How does a small protein grip a surface that is partly greasy, partly charged and partly bare backbone? The site considered here, on a tyrosine specific protein phosphatases domain-containing protein from a Gemmatimonadota bacterium, combines all three across a strand edge, loops and helices.

The target sequence: MLSREEAERYEPGLKEICISISDPDAEPAGVSAQFVAVLRLHFDDITERYEQSDILFAADHARAITEFLDKWPDPERVMVHCNMGVSRSPAVALGLCDARGWATAALERSHPGWNRLVRGVMNKTTTNTNPRRST

The starting minibinder, of 75 residues: NNERILFEKEYEYYKDGKLEVYKASAELQPGKVLVSVYNKRSGSLILSLVPVDEDMTEDEIRALAKKRIKEIISQ

The two are predicted to dock like this:
Amino acid sequence: MLSREEAERYEPGLKEICISISDPDAEPAGVSAQFVAVLRLHFDDITERYEQSDILFAADHARAITEFLDKWPDPERVMVHCNMGVSRSPAVALGLCDARGWATAALERSHPGWNRLVRGVMNKTTTNTNPRRST
Amino acid sequence: NNERILFEKEYEYYKDGKLEVYKASAELQPGKVLVSVYNKRSGSLILSLVPVDEDMTEDEIRALAKKRIKEIISQ
């Protein structure tokens, strides 16, 4: 059976969504107005709390990502962006791939510094269906 | 697994007098190829899933992935 999402993607300009990640006290990033939807998240690039003001990636952030992606179940393009570097956005992208059963080897090799807390929390919090290798 | 990396490549383009460098990859999975495009200047990472037919050769799949990568870069 073909997925309904695959059949409905004839409108490619309507399917580019963005997940924009910033430090907790940073101004929002100026992402393109051409995205059909933008999710904005604020958390620190850390794996454990060192100070009371530190904001760890937590279940609420992961649920926000899941709910956002549920509204856009078959985007042709997902852009993940962070202000500070190459750790938080690759981790969110990998967590997304884990949740959807998409391949991860190229991203892991290209972005080996991904934030392990972020990916781990996404795996624990989001609906984690095992990848269907035989289908 | 049906999953494997088909290629990884950097693309360089001048846009508005600035050099843009993209790190791109294509990874095969059942019925689809996952394309990733990372802009090294902006830190943007774009994922795109491209359907493939079961009878396509690996060379045809690589060409499809490269086409999608170039479409992403040209936006």

Every structure and binding effect here is computed, not measured. Each candidate makes one replacement in the parent sequence, meaning the best binder so far.

Is phenylalanine in place of Gln29, a second-strand residue that hydrogen-bonds to the backbone of target Ala103, worth keeping? No, predicted binding declines. No reliable bound arrangement emerges, perhaps because the ring cannot supply that bond.

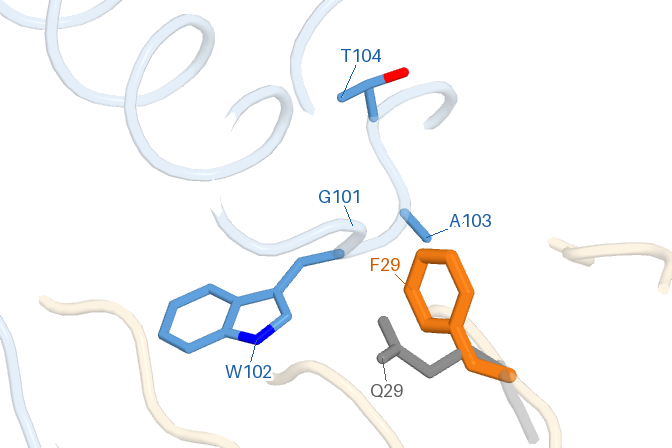
Phenylalanine (orange) in place of Gln29 (gray), overlaid on the parent's pose, with target Trp102 and Ala103 (blue). In every panel, a dashed line is a polar contact in that particular model; the text goes by what most predictions agree on, which may be fewer bonds.

What happens to the bound state with glutamine in place of Ser25, which grazes target Ala106 from the same strand? It is predicted to be destabilised. The binder's placement becomes uncertain; a longer side chain may lack room here.

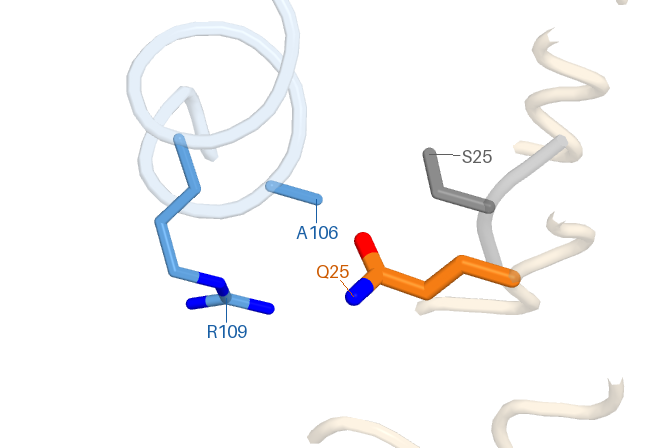
Glutamine in place of Ser25, with target Ala106 and Arg109.

On the binder's fourth strand, Ser48 hydrogen-bonds to the backbone of target Glu76. Is weaker binding predicted with histidine in its place? No, better binding is expected, and histidine enters the parent sequence. It keeps the bond and also rests against target Arg77, which plausibly explains the gain. Binder Leu45 now meets target Ala93 too.

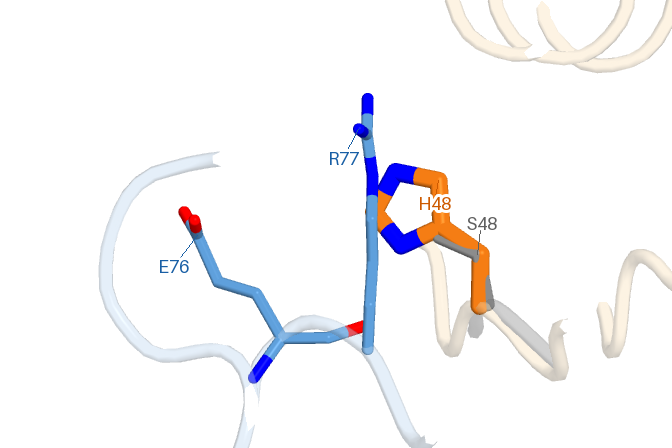
Histidine in place of Ser48, with target Glu76 and Arg77.

Binder Gln29 now lies against target Trp102 and Ala103, still bonding to the latter's backbone. Does valine in its place give a tighter modelled hold? Seemingly not; the predicted grip loosens greatly, with no dependable pose. Both a large and a small nonpolar residue fare worse here, suggesting that the amide matters.

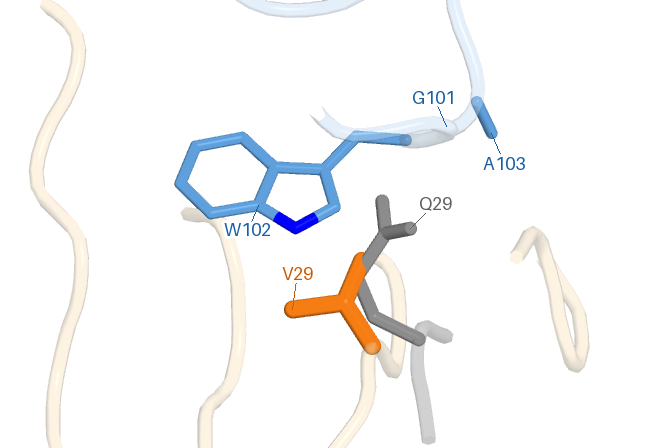
Valine in place of Gln29, with target Gly101, Trp102 and Ala103.

Would alanine in place of Ser36, a third-strand residue that brushes target Leu107, be worth adopting? Yes, modelled binding improves, and it is carried forward. The contact stays just as faint and does not explain the gain, though a methyl group may suit a leucine neighbour better than a hydroxyl does.

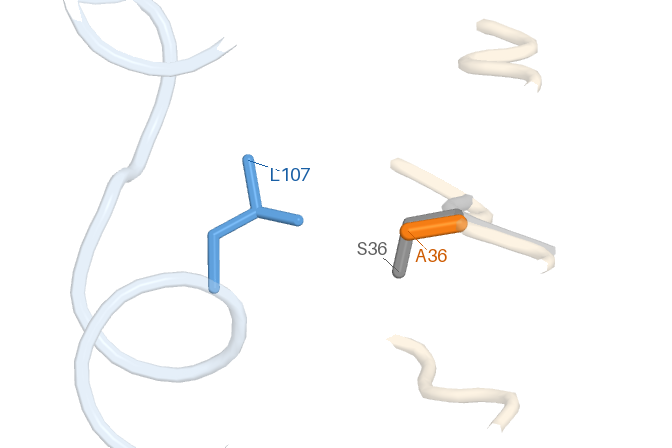
Alanine in place of Ser36, with target Leu107.

Leu45, on the binder's fourth strand, pairs its backbone with target Val80 and nestles against target Ala93 and Leu107. How does histidine in its place affect the bound state? The modelled complex is strongly destabilised. No convincing pose remains, probably because a polar ring fits this greasy patch poorly.

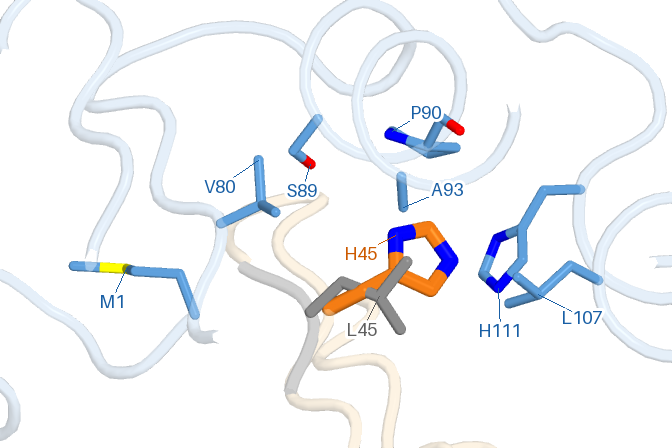
Histidine in place of Leu45, overlaid on the parent's pose, with target Val80, Ala93 and Leu107.

Is threonine in place of neighbouring Ser44, which skims target Val80 and His81, expected to weaken binding? No, comparable binding is predicted, and serine stays. Threonine leans on target Met79 and His81, but added contact need not bring added benefit.

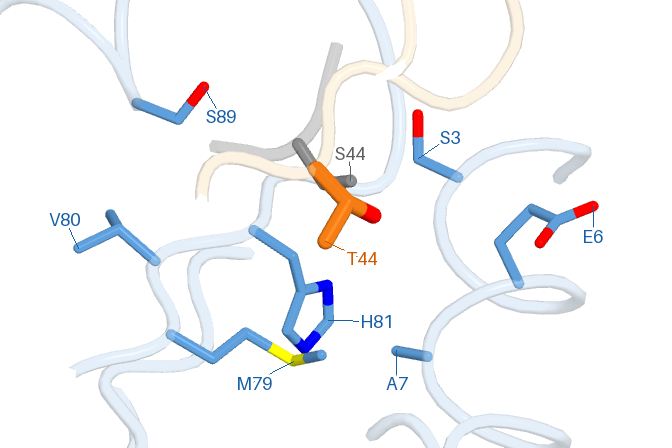
Threonine in place of Ser44, with target Met79, Val80 and His81.

Does the modelled binder hold tighter with alanine in place of Glu8, the first-strand residue that forms a salt bridge with target Arg109? Seemingly not; its computed grip is far looser. It finds no trustworthy position, likely because alanine has neither the charge nor the reach to pair with arginine.

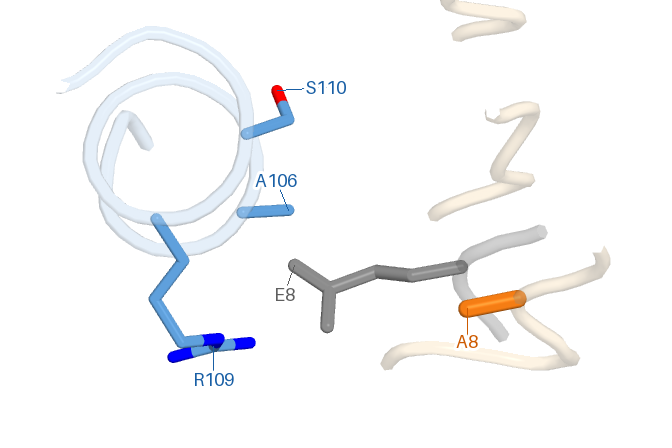
Alanine in place of Glu8, with target Arg109 and Ser110.

Is glutamine in place of Glu20, a second-strand residue without lasting target contact, worth keeping? Not especially; predicted binding barely changes, and it is set aside. Binder Leu47 picks up contact with target Ala93, but glutamine itself stays unengaged, so this charge appears dispensable.

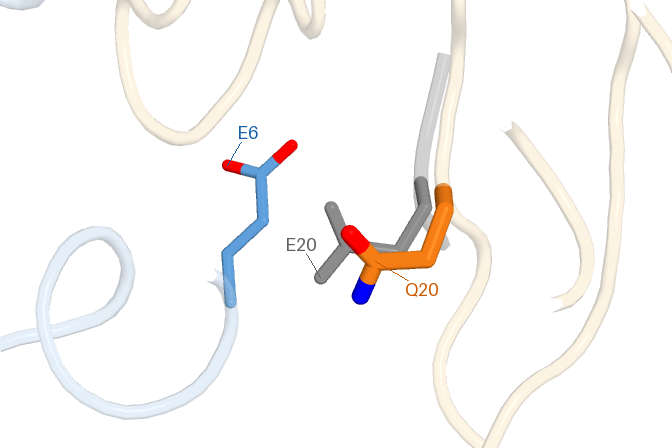
Glutamine in place of Glu20, with target Glu6.

How does the bound state respond to tryptophan in place of Ile72, which just reaches target Arg77 from the binder's helix? Its computed stability is essentially unaltered, so isoleucine remains. The ring lies on target Arg77 and Met79, and binder Ile46 meets target Val78, but binder His48 loses its bond to target Glu76. These changes may cancel.

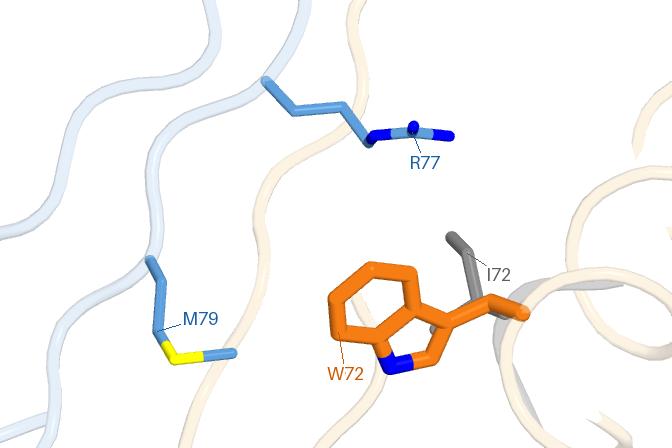
Tryptophan in place of Ile72, with target Arg77 and Met79.

Would one expect poorer binding from glycine in place of Ser42, a loop residue in glancing contact with target Cys82? Yes, much weaker binding is predicted. Glycine only grazes target Met1. Binder Gln29 and Tyr38 gain contacts with target Gly101 and Ser110 respectively, but binder Lys23 releases Ser110, and binder Glu27 no longer rests on target Ala106. A more flexible loop may let the whole sheet shift.

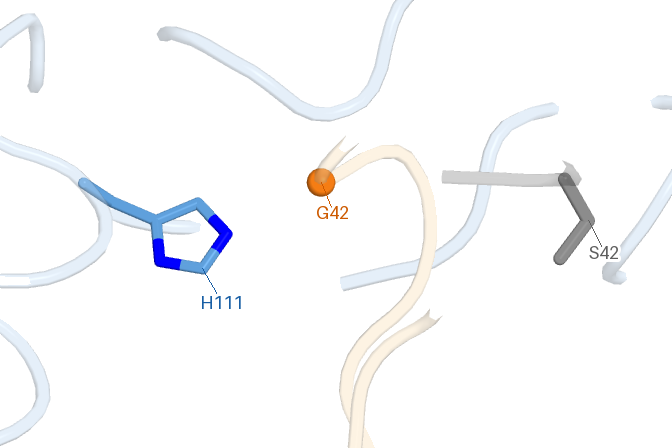
Glycine in place of Ser42, with the parent overlaid on the new pose, near target His111.

Does tyrosine in place of Lys32, a third-strand residue with no persistent target partner, tighten the predicted hold? Seemingly not; the modelled grip slackens sharply and the pose becomes doubtful. The contacts offer no explanation.

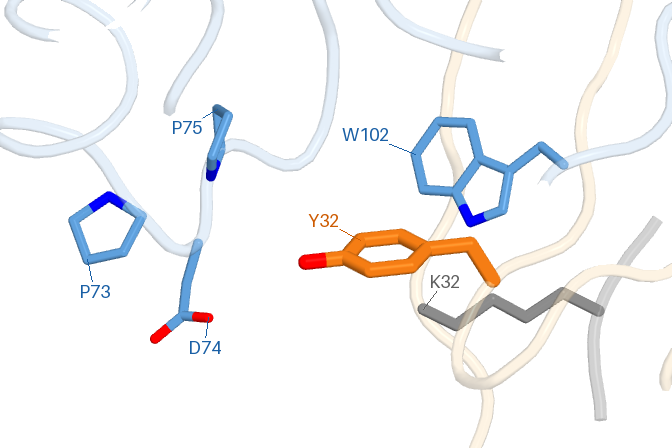
Tyrosine in place of Lys32, with target Asp74, Pro75 and Trp102.

Binder His48 bonds to the backbone of target Glu76 and rests on target Arg77. Would glutamine in its place be worth having? Yes, predicted binding improves, and the parent sequence takes it up. Glutamine stays against Arg77 and hydrogen-bonds to it instead of Glu76. Both replacements reach further than the original serine, and the flexible amide may be the better partner for arginine.

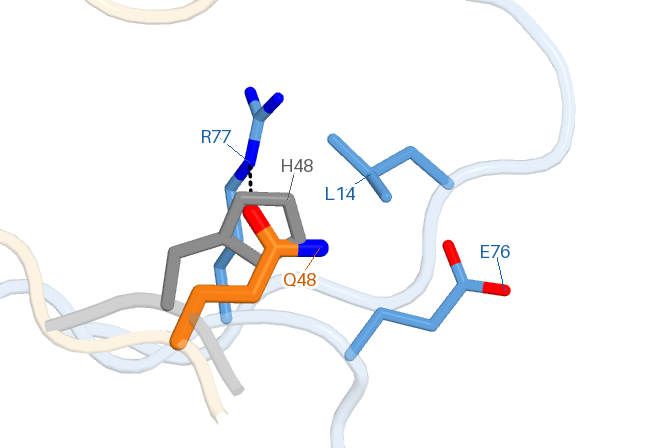
Glutamine in place of His48, with target Glu76 and Arg77.

What is the impact of asparagine in place of Asp16, a loop residue lacking steady target contact? The modelled bound state is about as stable as before, and aspartate is retained. Asparagine is equally unengaged, which probably explains the indifference.

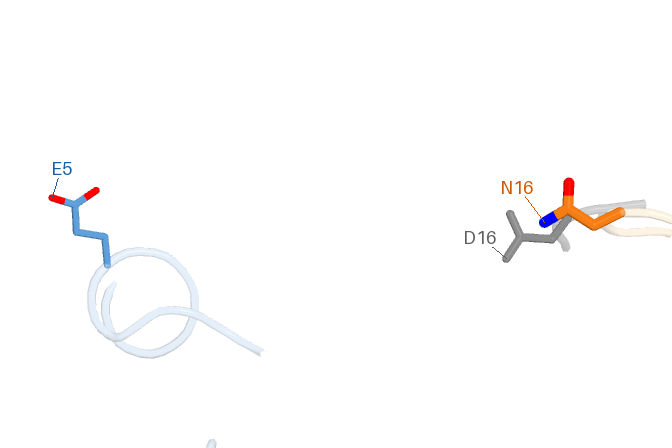
Asparagine in place of Asp16, with target Glu5.

Glu3, in the binder's opening loop, touches target Ala103 in the starting design but has no stable contact in the parent sequence. Would a candidate with asparagine in its place be expected to bind less well? No, better binding is predicted, and the replacement is kept. Asparagine merely brushes Ala103, so the benefit may be indirect: binder Glu8 gains a hydrogen bond to target Ser110, while binder Leu34 and Ile72 settle against target Ala103 and Arg77 respectively.

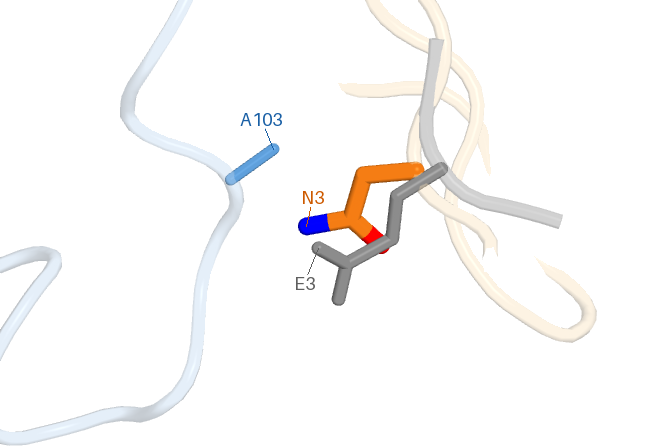
Asparagine in place of Glu3, with target Ala103.

Is the computed hold firmer with threonine in place of Ile46, which presses on target Arg77 and Met79 from the fourth strand? Seemingly not; it is predicted to be far weaker, with no well-defined pose. Threonine keeps the branched shape that strands favour, so the loss probably reflects reduced nonpolar bulk.

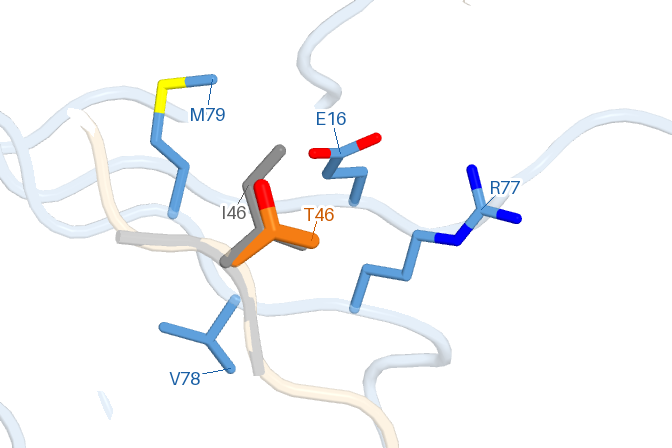
Threonine in place of Ile46, overlaid on the parent's pose, with target Arg77 and Met79.

Does valine in place of Leu34, a third-strand residue lying against target Trp102 and Ala103, merit keeping? No, computed binding declines steeply. The binder cannot be placed reliably; valine is also greasy but may be too short to reach the tryptophan.

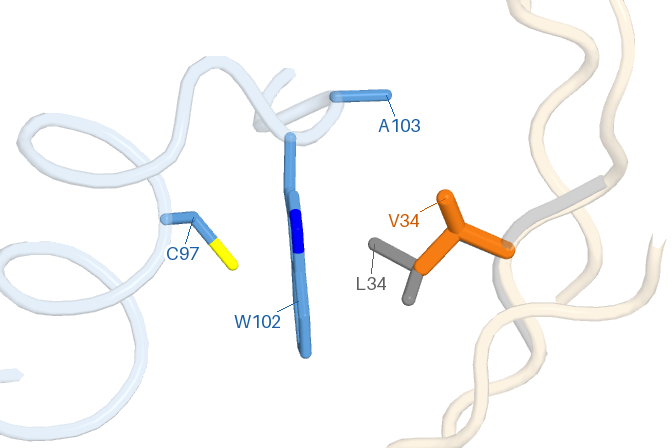
Valine in place of Leu34, overlaid on the parent's pose, with target Trp102 and Ala103.

Glu27, on the binder's second strand, fits against target Ala103, Ala105 and Ala106 and hydrogen-bonds to the backbone of Ala105 and Ala106. What does leucine in its place do to the bound state? The prediction is severe destabilisation, without a credible pose. Glutamate probably caps the exposed backbone NH groups where a target helix begins, which leucine cannot do.

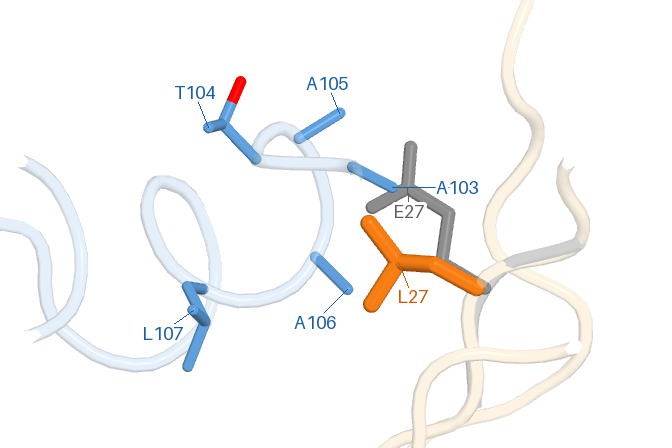
Leucine in place of Glu27, overlaid on the parent's pose, with target Ala103, Ala105 and Ala106.

Would tyrosine in place of Glu27, facing those same alanines and their backbone, be expected to weaken binding? Yes, far weaker binding is predicted, and the pose is again unresolved. Tyrosine can hydrogen-bond, but a neutral hydroxyl on a bulky ring seems a poor substitute for a carboxylate.

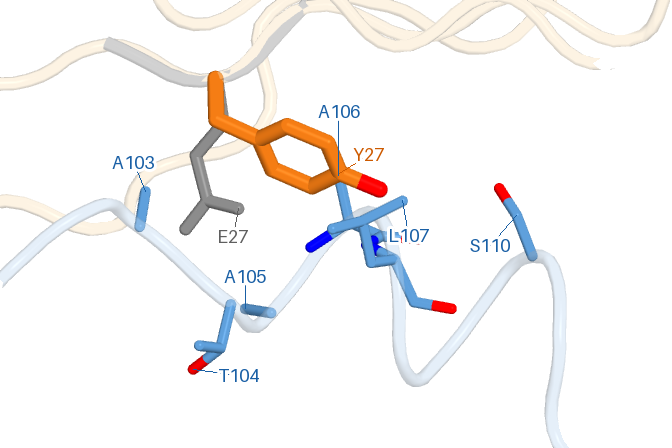
Tyrosine in place of Glu27, overlaid on the parent's pose, with target Ala103, Ala105 and Ala106.

The best candidate overall carries asparagine in place of Glu3, alanine in place of Ser36 and glutamine in place of Ser48. It is predicted to bind far better than the start, with a confidently modelled interface.

Its sequence: NNNRILFEKEYEYYKDGKLEVYKASAELQPGKVLVAVYNKRSGSLILQLVPVDEDMTEDEIRALAKKRIKEIISQ

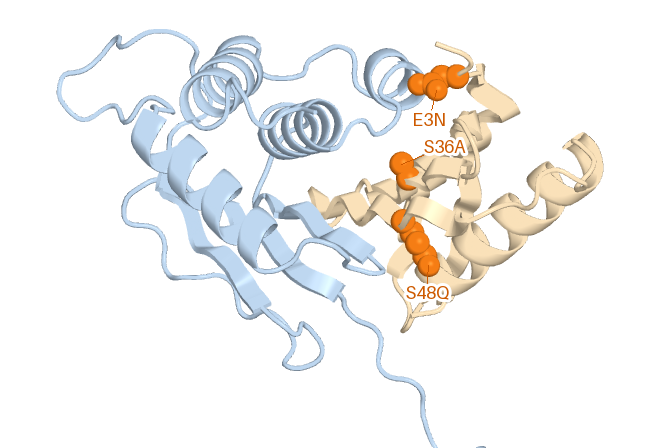
The final complex, with the target pale blue, the binder pale orange and side chains that differ from the start as orange spheres.

What, then, does this target want? The predictions favour a binder strand that pairs with the target's strand edge, joining the backbones of binder Leu45 and Leu47 to target Val80 and Val78. Around it they favour full-sized nonpolar side chains: Leu45 against target Ala93 and Leu107, Ile46 against target Met79 and Arg77, and Leu34 against target Trp102.

Among polar binder residues, they favour Glu8 for target Arg109, Glu27 for the backbone of target Ala105 and Ala106, Gln29 for the backbone of target Ala103, and Gln48 for target Arg77. Binder Ala36, Asn3, Ser42 and Lys32 are also preferred over the alternatives tried, despite little or no direct contact. Extra bulk at binder positions 44 and 72 brings no clear predicted gain. The changes to avoid are shortening the greasy contacts or making them polar, removing the salt bridge, putting glycine at loop position 42, and trading side chains that bond to the target's backbone at positions 27 and 29 for nonpolar or aromatic ones.